Student: How does an antibody grip a small, largely polar surface, where water competes for every hydrogen bond and nonpolar patches lie scattered among charges? The target is a heavy metal-associated domain-containing protein from Microbacteriaceae.

Its sequence: MTTWTGPVNGLTCNGCVTTVTETLIGLDGVDSVDVDLAPGKTSTVTAHGTRELSDAEVGASLSAVGAFSIAH

The starting antibody Fv: VH: QVQLVQSGAEVKKPGASVKVSCKASGYTFTDYLMNWVRQAPGQGLEWMGEITPEFGETYYDEKFQGRVTMTRDTSISTAYMELSRLRSDDTAVYYCARLVVYGKPKDDYWGQGTTVTVSS VL: DIQMTQSPSFLSASVGDRVTITCRASQSSSYFFAWYQQKPEKAPKRLIYKASYLDSGVPSRFSGSGSGTEFTLTISSLQPEDFATYYCQQRHSSTYTFGQGTKLEIK

Computed backbone of the complex, before any changes:
């Protein structure tokens, strides 16, 4: 089940993908994460799992680990 | 159609430098990372580093840190890898590659390879 | 640093055989684990990504499995065109690491 998907700013390299992936997998109810990297643009991030996530939770989690933000 | 076309074979003496080019076509060059991988004769694949063409940011394998420089010219969609202070064990085929190994499946694309021979 | 060790280094088998290649990693992440095939004088081709997902156009006789520090590539019924060298590959942060390779020879 998709628990969240959205455009994310700030991803520029494979290290960013790793950080985002590991951060979101660490959230309760997230089983997997897919990142479609677009360096320096908005990258599409999709979390799958059993719990619905809010933009607020995702945004806070990503901003805590780097210069990442949900695009809007 | 995505293509990565590399510069021709090079023969160098120890202590020299080599700069290999990789011209990309068929896609937006700045949308993807570019990697460099080499393979010595009869040996396995060895990742050298990557560049983010949009910003010119680079990450090098520890083995090559201090000897490799990766650059690009976005106006001609071309990536470059320069290896300095060449030794005979730098003799290899050097590939540029657009690699995607996570998330949505996208095909990898590899250049045809550039043979660099280092001999006294 | 991540270390990747494949076994066996050489494998000889007949058409129709089931073949298994193992890769051990010092650190693991199935999300960033792949298998590559390389034929002589050709660039490598990715077969498997995320440890177990078949890449587009790859025959279903290929499969990948594993978790933790041990991963396997299986060919369920070997074909003559499967003569190649196989590499496991893992990405950690921005670093890629390849195994030393397994050369598969068809009898």
């Amino acid at each position: 089940m998709t628990t969240w998907t959205g455009p994310v700013n700030g991803l520029t390299c494979n290290g960013c993908v790793t950080t985002v992936t590991e951060t979101l997998i660490g959230l309760d109810g997230v089983d997997s994460v897919d990142v479609d990297l677009a360096p320096g643009k908005t990258s599409t991030v999709t979390a799958h799992g059993t719990r619905e996530l809010s933009d607020a939770e995702v945004g806070a989690s990503l901003s805590a680990v780097g210069a990442f933000s949900i695009a809007h | 159609q995505v293509q990565l076309v590399q510069s021709g074979a090079e023969v160098k003496k120890p202590g020299a430098s080599v700069k290999v080019s990789c011209k990309a076509s068929g896609y937006t060059f700045t949308d993807y990372l570019m990697n460099w991988v080499r393979q010595a004769p009869g040996q396995g694949l060895e990742w050298m580093g990557e560049i983010t063409p949009e910003f010119g940011e680079t990450y090098y394998d520890e083995k090559f840190q201090g000897r490799v420089t990766m650059t690009r010219d976005t106006s001609i969609s071309t990536a470059y890898m320069e290896l300095s202070r060449l030794r005979s064990d730098d003799t290899a085929v050097y590939y540029c590659a657009r690699l995607v190994v996570y998330g949505k499946p996208k095909d990898d694309y590899w250049g045809q390879g550039t043979t660099v021979t280092v001999s006294s | 640093d991540i270390q990747m060790t494949q076994s066996p280094s050489f494998l000889s088998a007949s058409v129709g055989d089931r073949v298994t290649i193992t890769c051990r990693a010092s650190q693991s992440s199935s999300y960033f684990f792949a298998w590559y095939q390389q034929k002589p004088e050709k660039a490598p081709k990715r077969l498997i990504y995320k440890a177990s997902y078949l890449d587009s156009g790859v025959p279903s006789r290929f499969s990948g499995s594993g978790s933790g520090t041990e991963f396997t590539l299986t060919i369920s019924s070997l074909q003559p065109e499967d003569f190649a060298t196989y590499y496991c590959q893992q990405r950690h942060s921005s670093t890629y690491t390849f195994g030393q390779g397994t050369k598969l020879e068809i009898k």

Tutor: It has to replace the displaced water with suitable partners, across a site that includes a helix, a strand bearing aspartates, and two loops. All the structures and binding outcomes we discuss are computed, and none comes from an experiment. Numbering is sequential along each chain, and antibody residues are marked VH or VL.

Student: What does VH Tyr102Gln do in CDR-H3?

Tutor: It is expected to enhance affinity, and becomes the running best. The tyrosine hydrogen-bonds to target Asn14 and lies against Asn14 and Val17. Glutamine instead bonds to target Thr21 and the backbone of Val33. Its amide can both donate and accept hydrogen bonds, which probably suits it to bridging helix and strand.

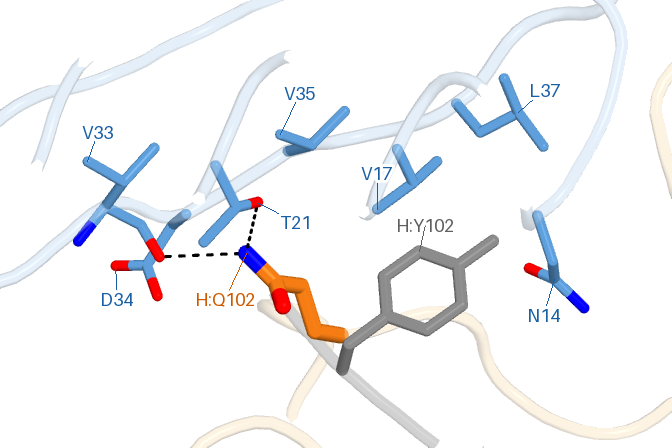
VH Tyr102Gln, with the old side chain gray, the new one orange, and target residues including Asn14, Thr21 and Val33 blue. Here and below, any dashes link polar atoms that lie close in one sampled model; a bond that most other predictions lack is treated as absent in the text.

Student: With that glutamine kept, what about VH Leu33Phe in CDR-H1?

Tutor: That variant comes out far behind in the prediction. Leucine nestles against target Cys13, Asn14 and Leu37, spanning both loops. The phenylalanine variant has no reliably modelled binding position, so crowding by the larger ring is only an inference.

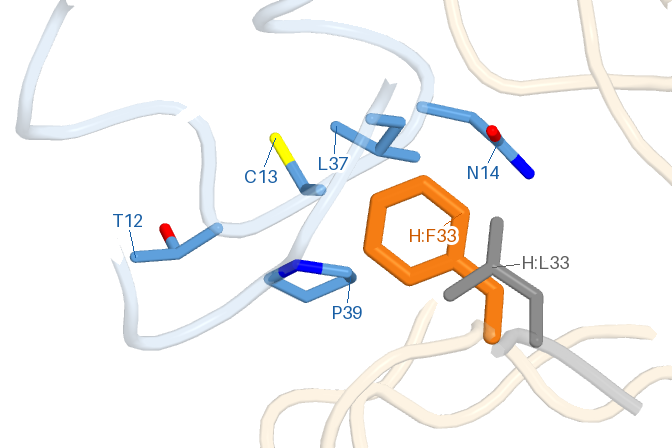
VH Leu33Phe beside target Cys13, Asn14 and Leu37.

Student: And VH Thr52Lys in CDR-H2?

Tutor: It is expected to be a much weaker binder. Threonine hydrogen-bonds to the backbone of target Thr12 and touches Pro39. The lysine complex is too uncertain to interpret, though a long, charged chain may fit poorly so close to the target's backbone.

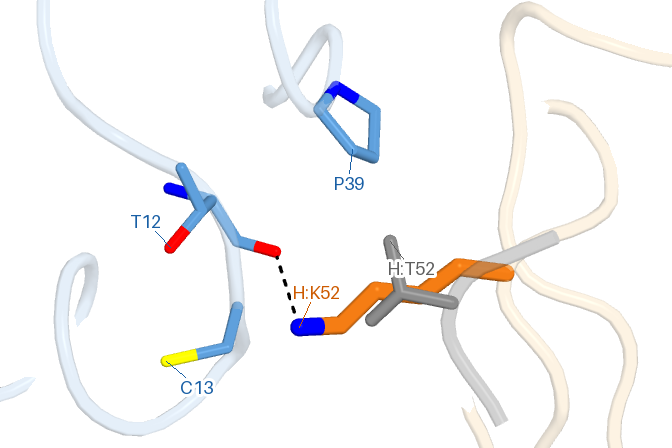
VH Thr52Lys with target Thr12, Cys13 and Pro39.

Student: How does VH Thr30Asn fare in CDR-H1?

Tutor: It is expected to reduce affinity. Threonine only grazes target Pro39, and asparagine grazes Pro39 and Lys41, while VH Val101 gains contact with target Asn14. These small changes don't explain the loss.

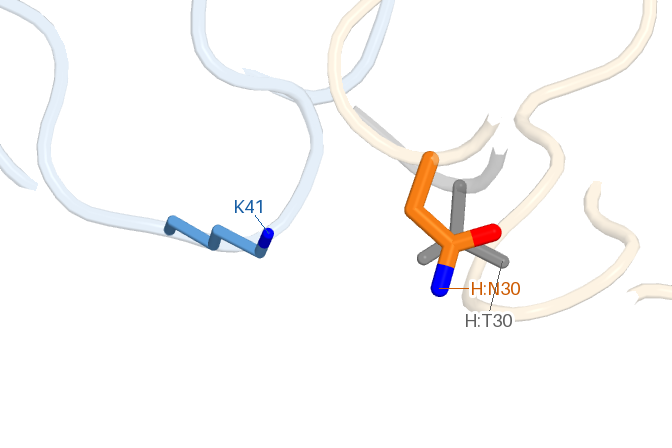
VH Thr30Asn near target Lys41.

Student: Back in CDR-H3, what about VH Gln102Met?

Tutor: The prediction puts it far behind the running best, with no dependable placement on the target. Methionine is close to glutamine in size but lacks the amide that bonds to target Thr21 and the Val33 backbone, so filling the space seems insufficient.

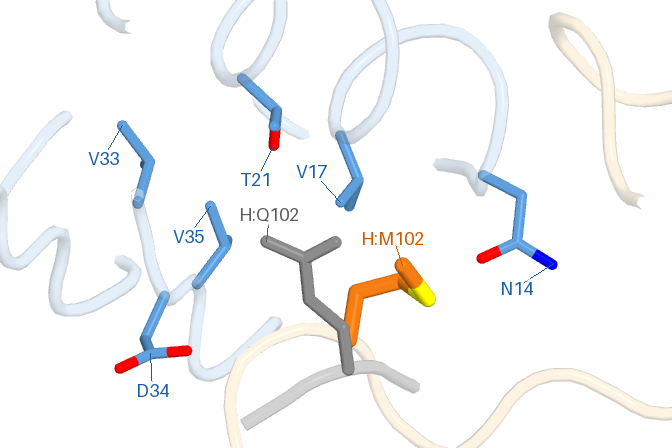
VH Gln102Met among target Val17, Thr21 and Val33.

Student: What happens with VL Phe32Leu in CDR-L1?

Tutor: Affinity is expected to fall sharply. Phenylalanine rests on target Thr18 and Thr21 in the helix. The leucine variant's contacts can't be trusted, but a broad ring plausibly covers those threonines better than a smaller, branched chain.

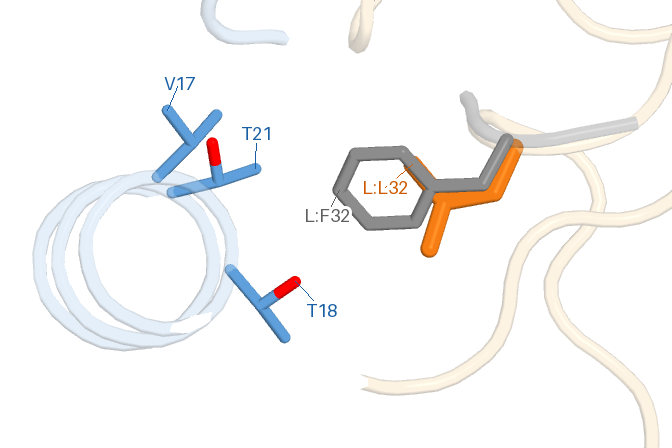
VL Phe32Leu with target Val17, Thr18 and Thr21.

Student: And VH Asp31Ala in CDR-H1?

Tutor: This is expected to be a far weaker binder. Aspartate forms a salt bridge with target Lys41, which alanine cannot make. No convincing complex emerges, suggesting that the charge pair helps anchor this loop.

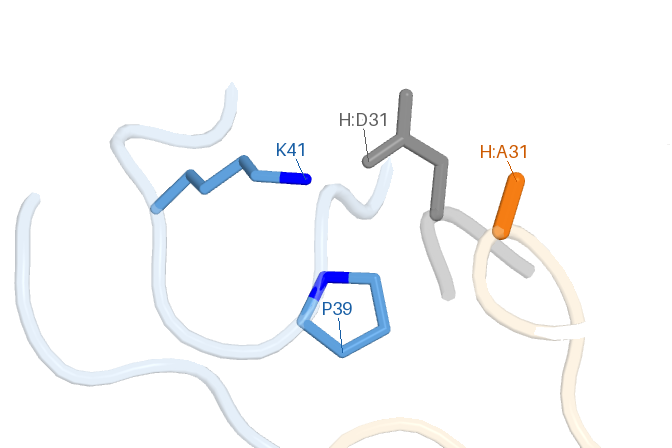
VH Asp31Ala near target Pro39 and Lys41.

Student: What does VH Thr52Asn give?

Tutor: It comes out behind in the prediction. Asparagine keeps the bond to the target's Thr12 backbone but loses Pro39, and VH Phe55 loses its hold on both. VH Leu33 picks up target Pro39, and VH Glu50 bonds to the target's Asn14 backbone, apparently without compensating. Threonine's compact shape seems to matter alongside its hydrogen bond.

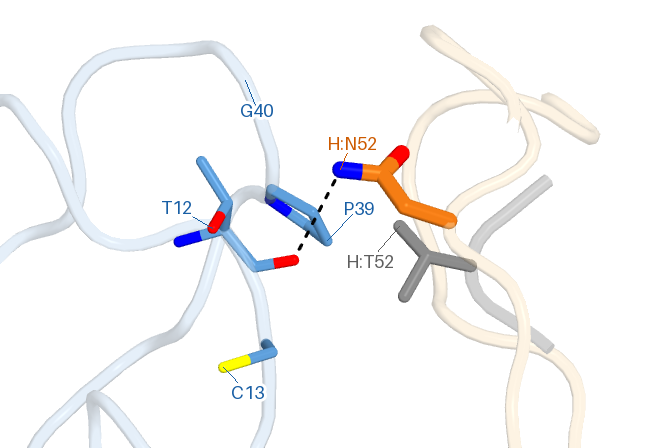
VH Thr52Asn beside target Thr12, Pro39 and Gly40.

Student: Nearby in CDR-H2, what about VH Phe55Gly?

Tutor: Weaker binding is expected. The ring covers target Thr12, Pro39 and Gly40, whereas glycine makes no lasting contact. That loss probably outweighs a new bond from VH Thr30 to target Lys41 and contact between VH Leu33 and target Pro39.

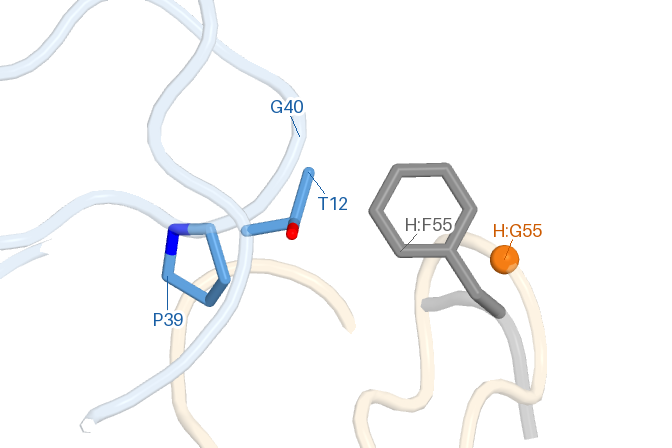
VH Phe55Gly with target Thr12, Pro39 and Gly40.

Student: How about VH Gln102Leu?

Tutor: It is expected to reduce affinity greatly, and its binding position is unresolved. Like methionine, leucine cannot replace the bonds to target Thr21 and Val33. Tyrosine and glutamine both offer hydrogen bonds, so this position appears to want a polar tip.

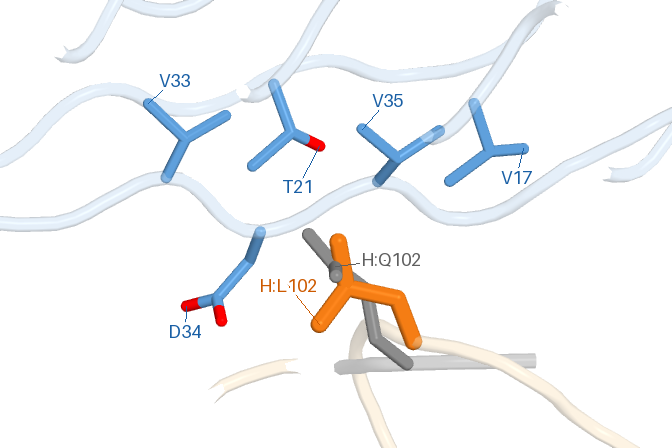
VH Gln102Leu among target Val17, Thr21 and Val33.

Student: And VH Phe55Leu?

Tutor: It comes out ahead in the prediction and joins VH Gln102 in the running best. Leucine keeps target Thr12 and Gly40 but gives up Pro39, which VH Leu33 now touches. Target Lys41 gains a hydrogen bond from VH Thr30 and contact with VH Glu54. Glycine brings some of the same gains, so leucine's advantage may be letting its neighbours settle while still covering the loops.

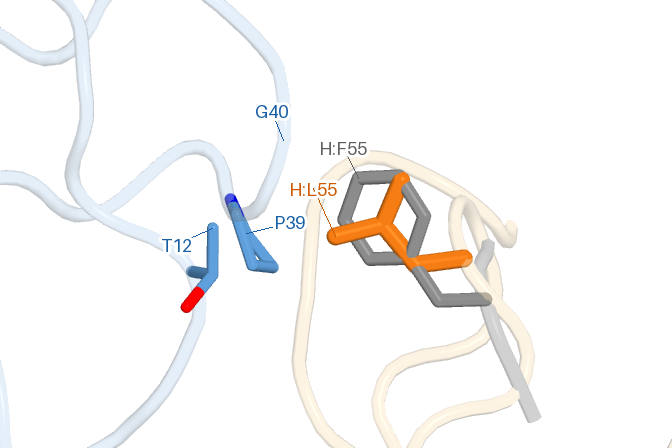
VH Phe55Leu with target Thr12, Pro39 and Gly40.

Student: What does VL Arg91Leu do in CDR-L3?

Tutor: The variant is expected to be a stronger binder, and it becomes the running best. Arginine touches target Asn14 and hydrogen-bonds to its backbone and to Thr18. Leucine simply sits against both residues, while VL Tyr31 loses its contacts with target Val33. Perhaps stripping water from arginine's charge costs more than its hydrogen bonds repay.

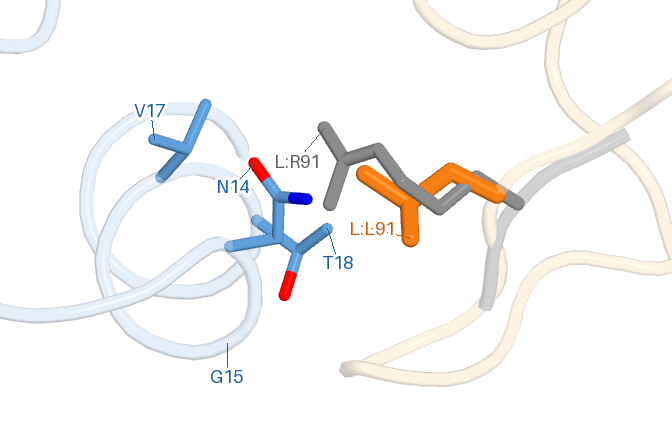
VL Arg91Leu beside target Asn14, Gly15 and Thr18.

Student: On this background, how does VH Leu33Phe fare?

Tutor: Again it lands far behind in the prediction. The ring keeps leucine's contacts with target Cys13, Asn14, Leu37 and Pro39 and adds Thr12. VH Glu50 and VL Tyr31 also gain contacts, but VL Tyr96 loses its bond to target Asn14. The extra bulk may distort the fit even as it touches more.

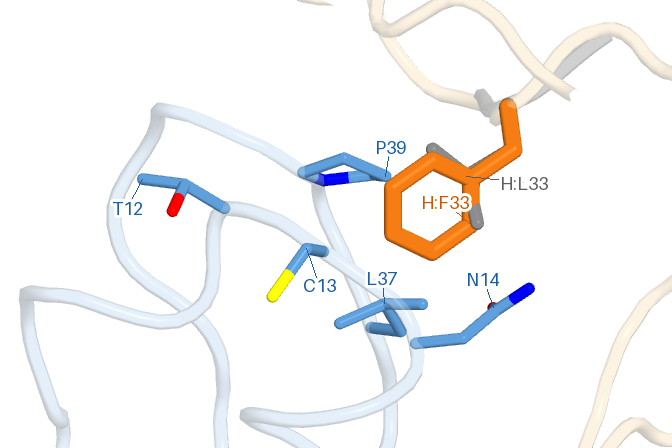
VH Leu33Phe with target Thr12, Cys13, Asn14, Leu37 and Pro39.

Student: What about VL Tyr96Gly in CDR-L3?

Tutor: That substitution is expected to reduce affinity. Tyrosine's hydrogen bond to target Asn14 disappears, glycine offers no steady replacement, and VL Leu91 loses target Thr18. The tyrosine may therefore support its neighbour as well as bind the target.

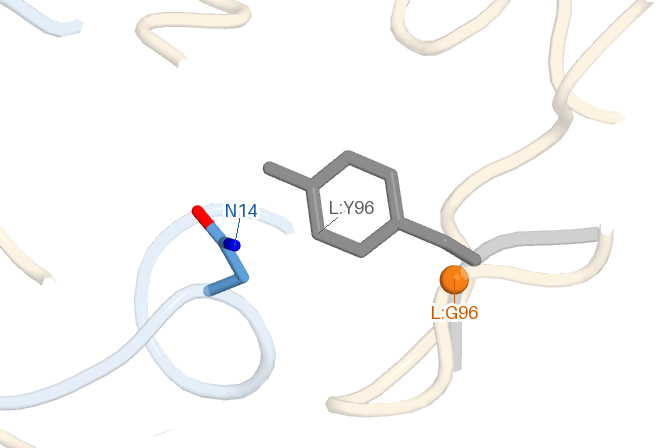
VL Tyr96Gly near target Asn14.

Student: And VH Leu33Pro?

Tutor: A much weaker binder is expected. Proline retains target Leu37 and Pro39 but loses Cys13 and Asn14. Although other residues pick those up, the bonds from VH Thr30 to target Lys41 and from VH Thr52 to the target's Thr12 backbone vanish. Proline may be too short and constrain the backbone, while phenylalanine seems too bulky.

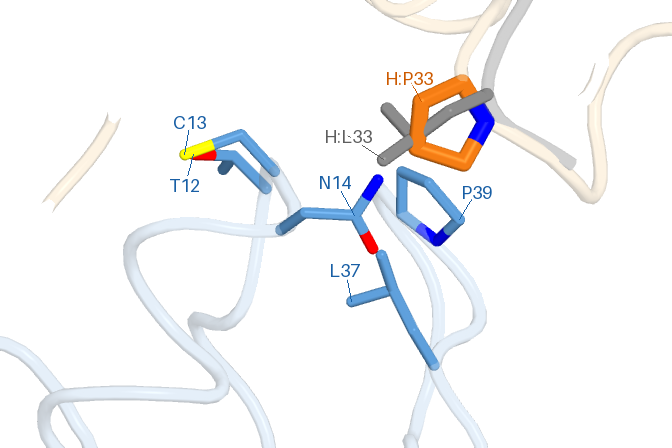
VH Leu33Pro among target Cys13, Asn14, Leu37 and Pro39.

Student: What comes of VH Glu54Asp in CDR-H2?

Tutor: It trails the running best in the prediction. Glutamate lies against target Gly40 and Lys41, whereas aspartate only brushes that loop. With the charge unchanged, shorter reach is the likely cause.

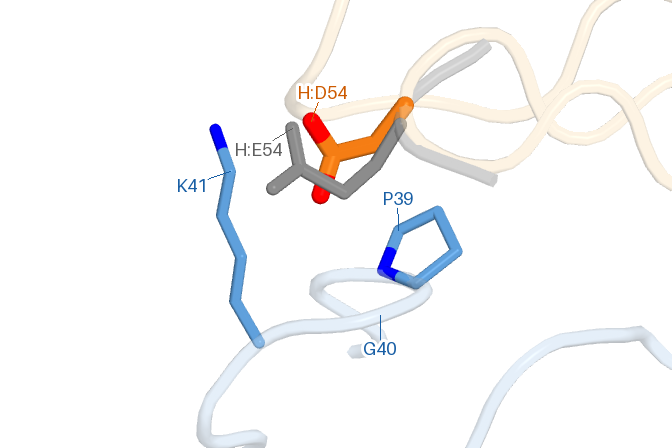
VH Glu54Asp beside target Pro39, Gly40 and Lys41.

Student: How does VL Phe32Leu do in the current running best?

Tutor: It is expected to reduce affinity here too. Leucine makes no stable contact where the ring covers target Thr18 and Thr21, and VL Leu91 also loses target Thr18. Both comparisons suggest that the helix is better served by the ring.

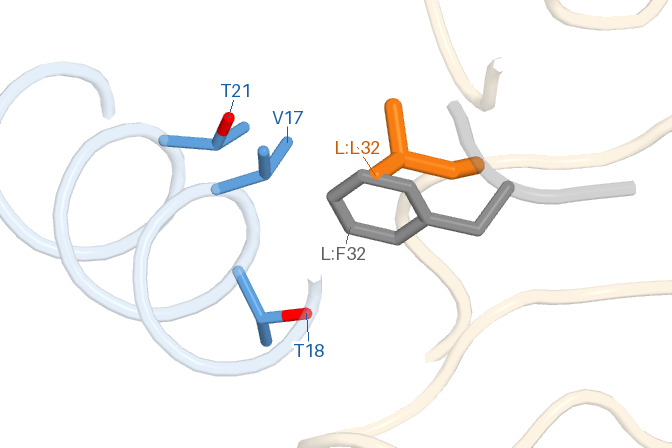
VL Phe32Leu near target Val17, Thr18 and Thr21.

Student: Which variant is best overall?

Tutor: The one combining VH Tyr102Gln, VH Phe55Leu and VL Arg91Leu. It comes out far ahead of the start in the prediction, with moderate confidence in its modelled interface.

Its sequence: VH: QVQLVQSGAEVKKPGASVKVSCKASGYTFTDYLMNWVRQAPGQGLEWMGEITPELGETYYDEKFQGRVTMTRDTSISTAYMELSRLRSDDTAVYYCARLVVQGKPKDDYWGQGTTVTVSS VL: DIQMTQSPSFLSASVGDRVTITCRASQSSSYFFAWYQQKPEKAPKRLIYKASYLDSGVPSRFSGSGSGTEFTLTISSLQPEDFATYYCQQLHSSTYTFGQGTKLEIK

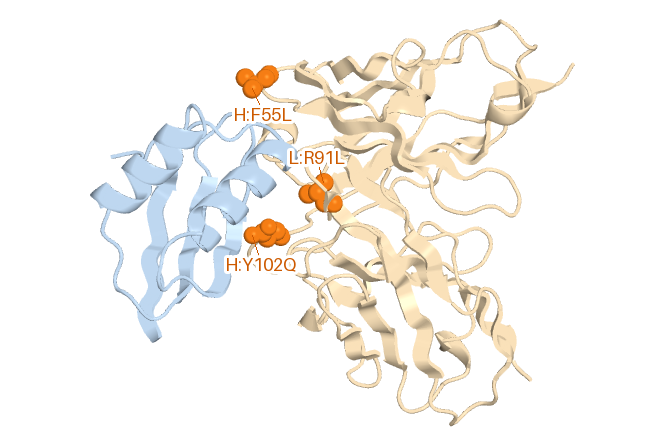
The whole final complex, with the target pale blue, the binder pale orange, and side chains that differ from the start as orange spheres.

Student: So what does this target want from a binder?

Tutor: The predictions favor polar groups with specific partners: an amide at VH 102 for target Thr21, an aspartate at VH 31 for target Lys41, a compact threonine at VH 52 for the target's Thr12 backbone, and a tyrosine at VL 96 for target Asn14. Salt bridges from VL Lys50 to target Asp34 and VH Lys106 to target Asp36 persist, though no variant tests them.

Around these, they favor nonpolar side chains of matching size: leucines at VH 33 and VH 55 against the loops, and leucine at VL 91 with phenylalanine at VL 32 against the helix. They argue against a purely nonpolar side chain at VH 102, a ring at VH 33, larger residues at VH 30 or VH 52, a shorter acid at VH 54, and cutting contacting side chains down to glycine or alanine.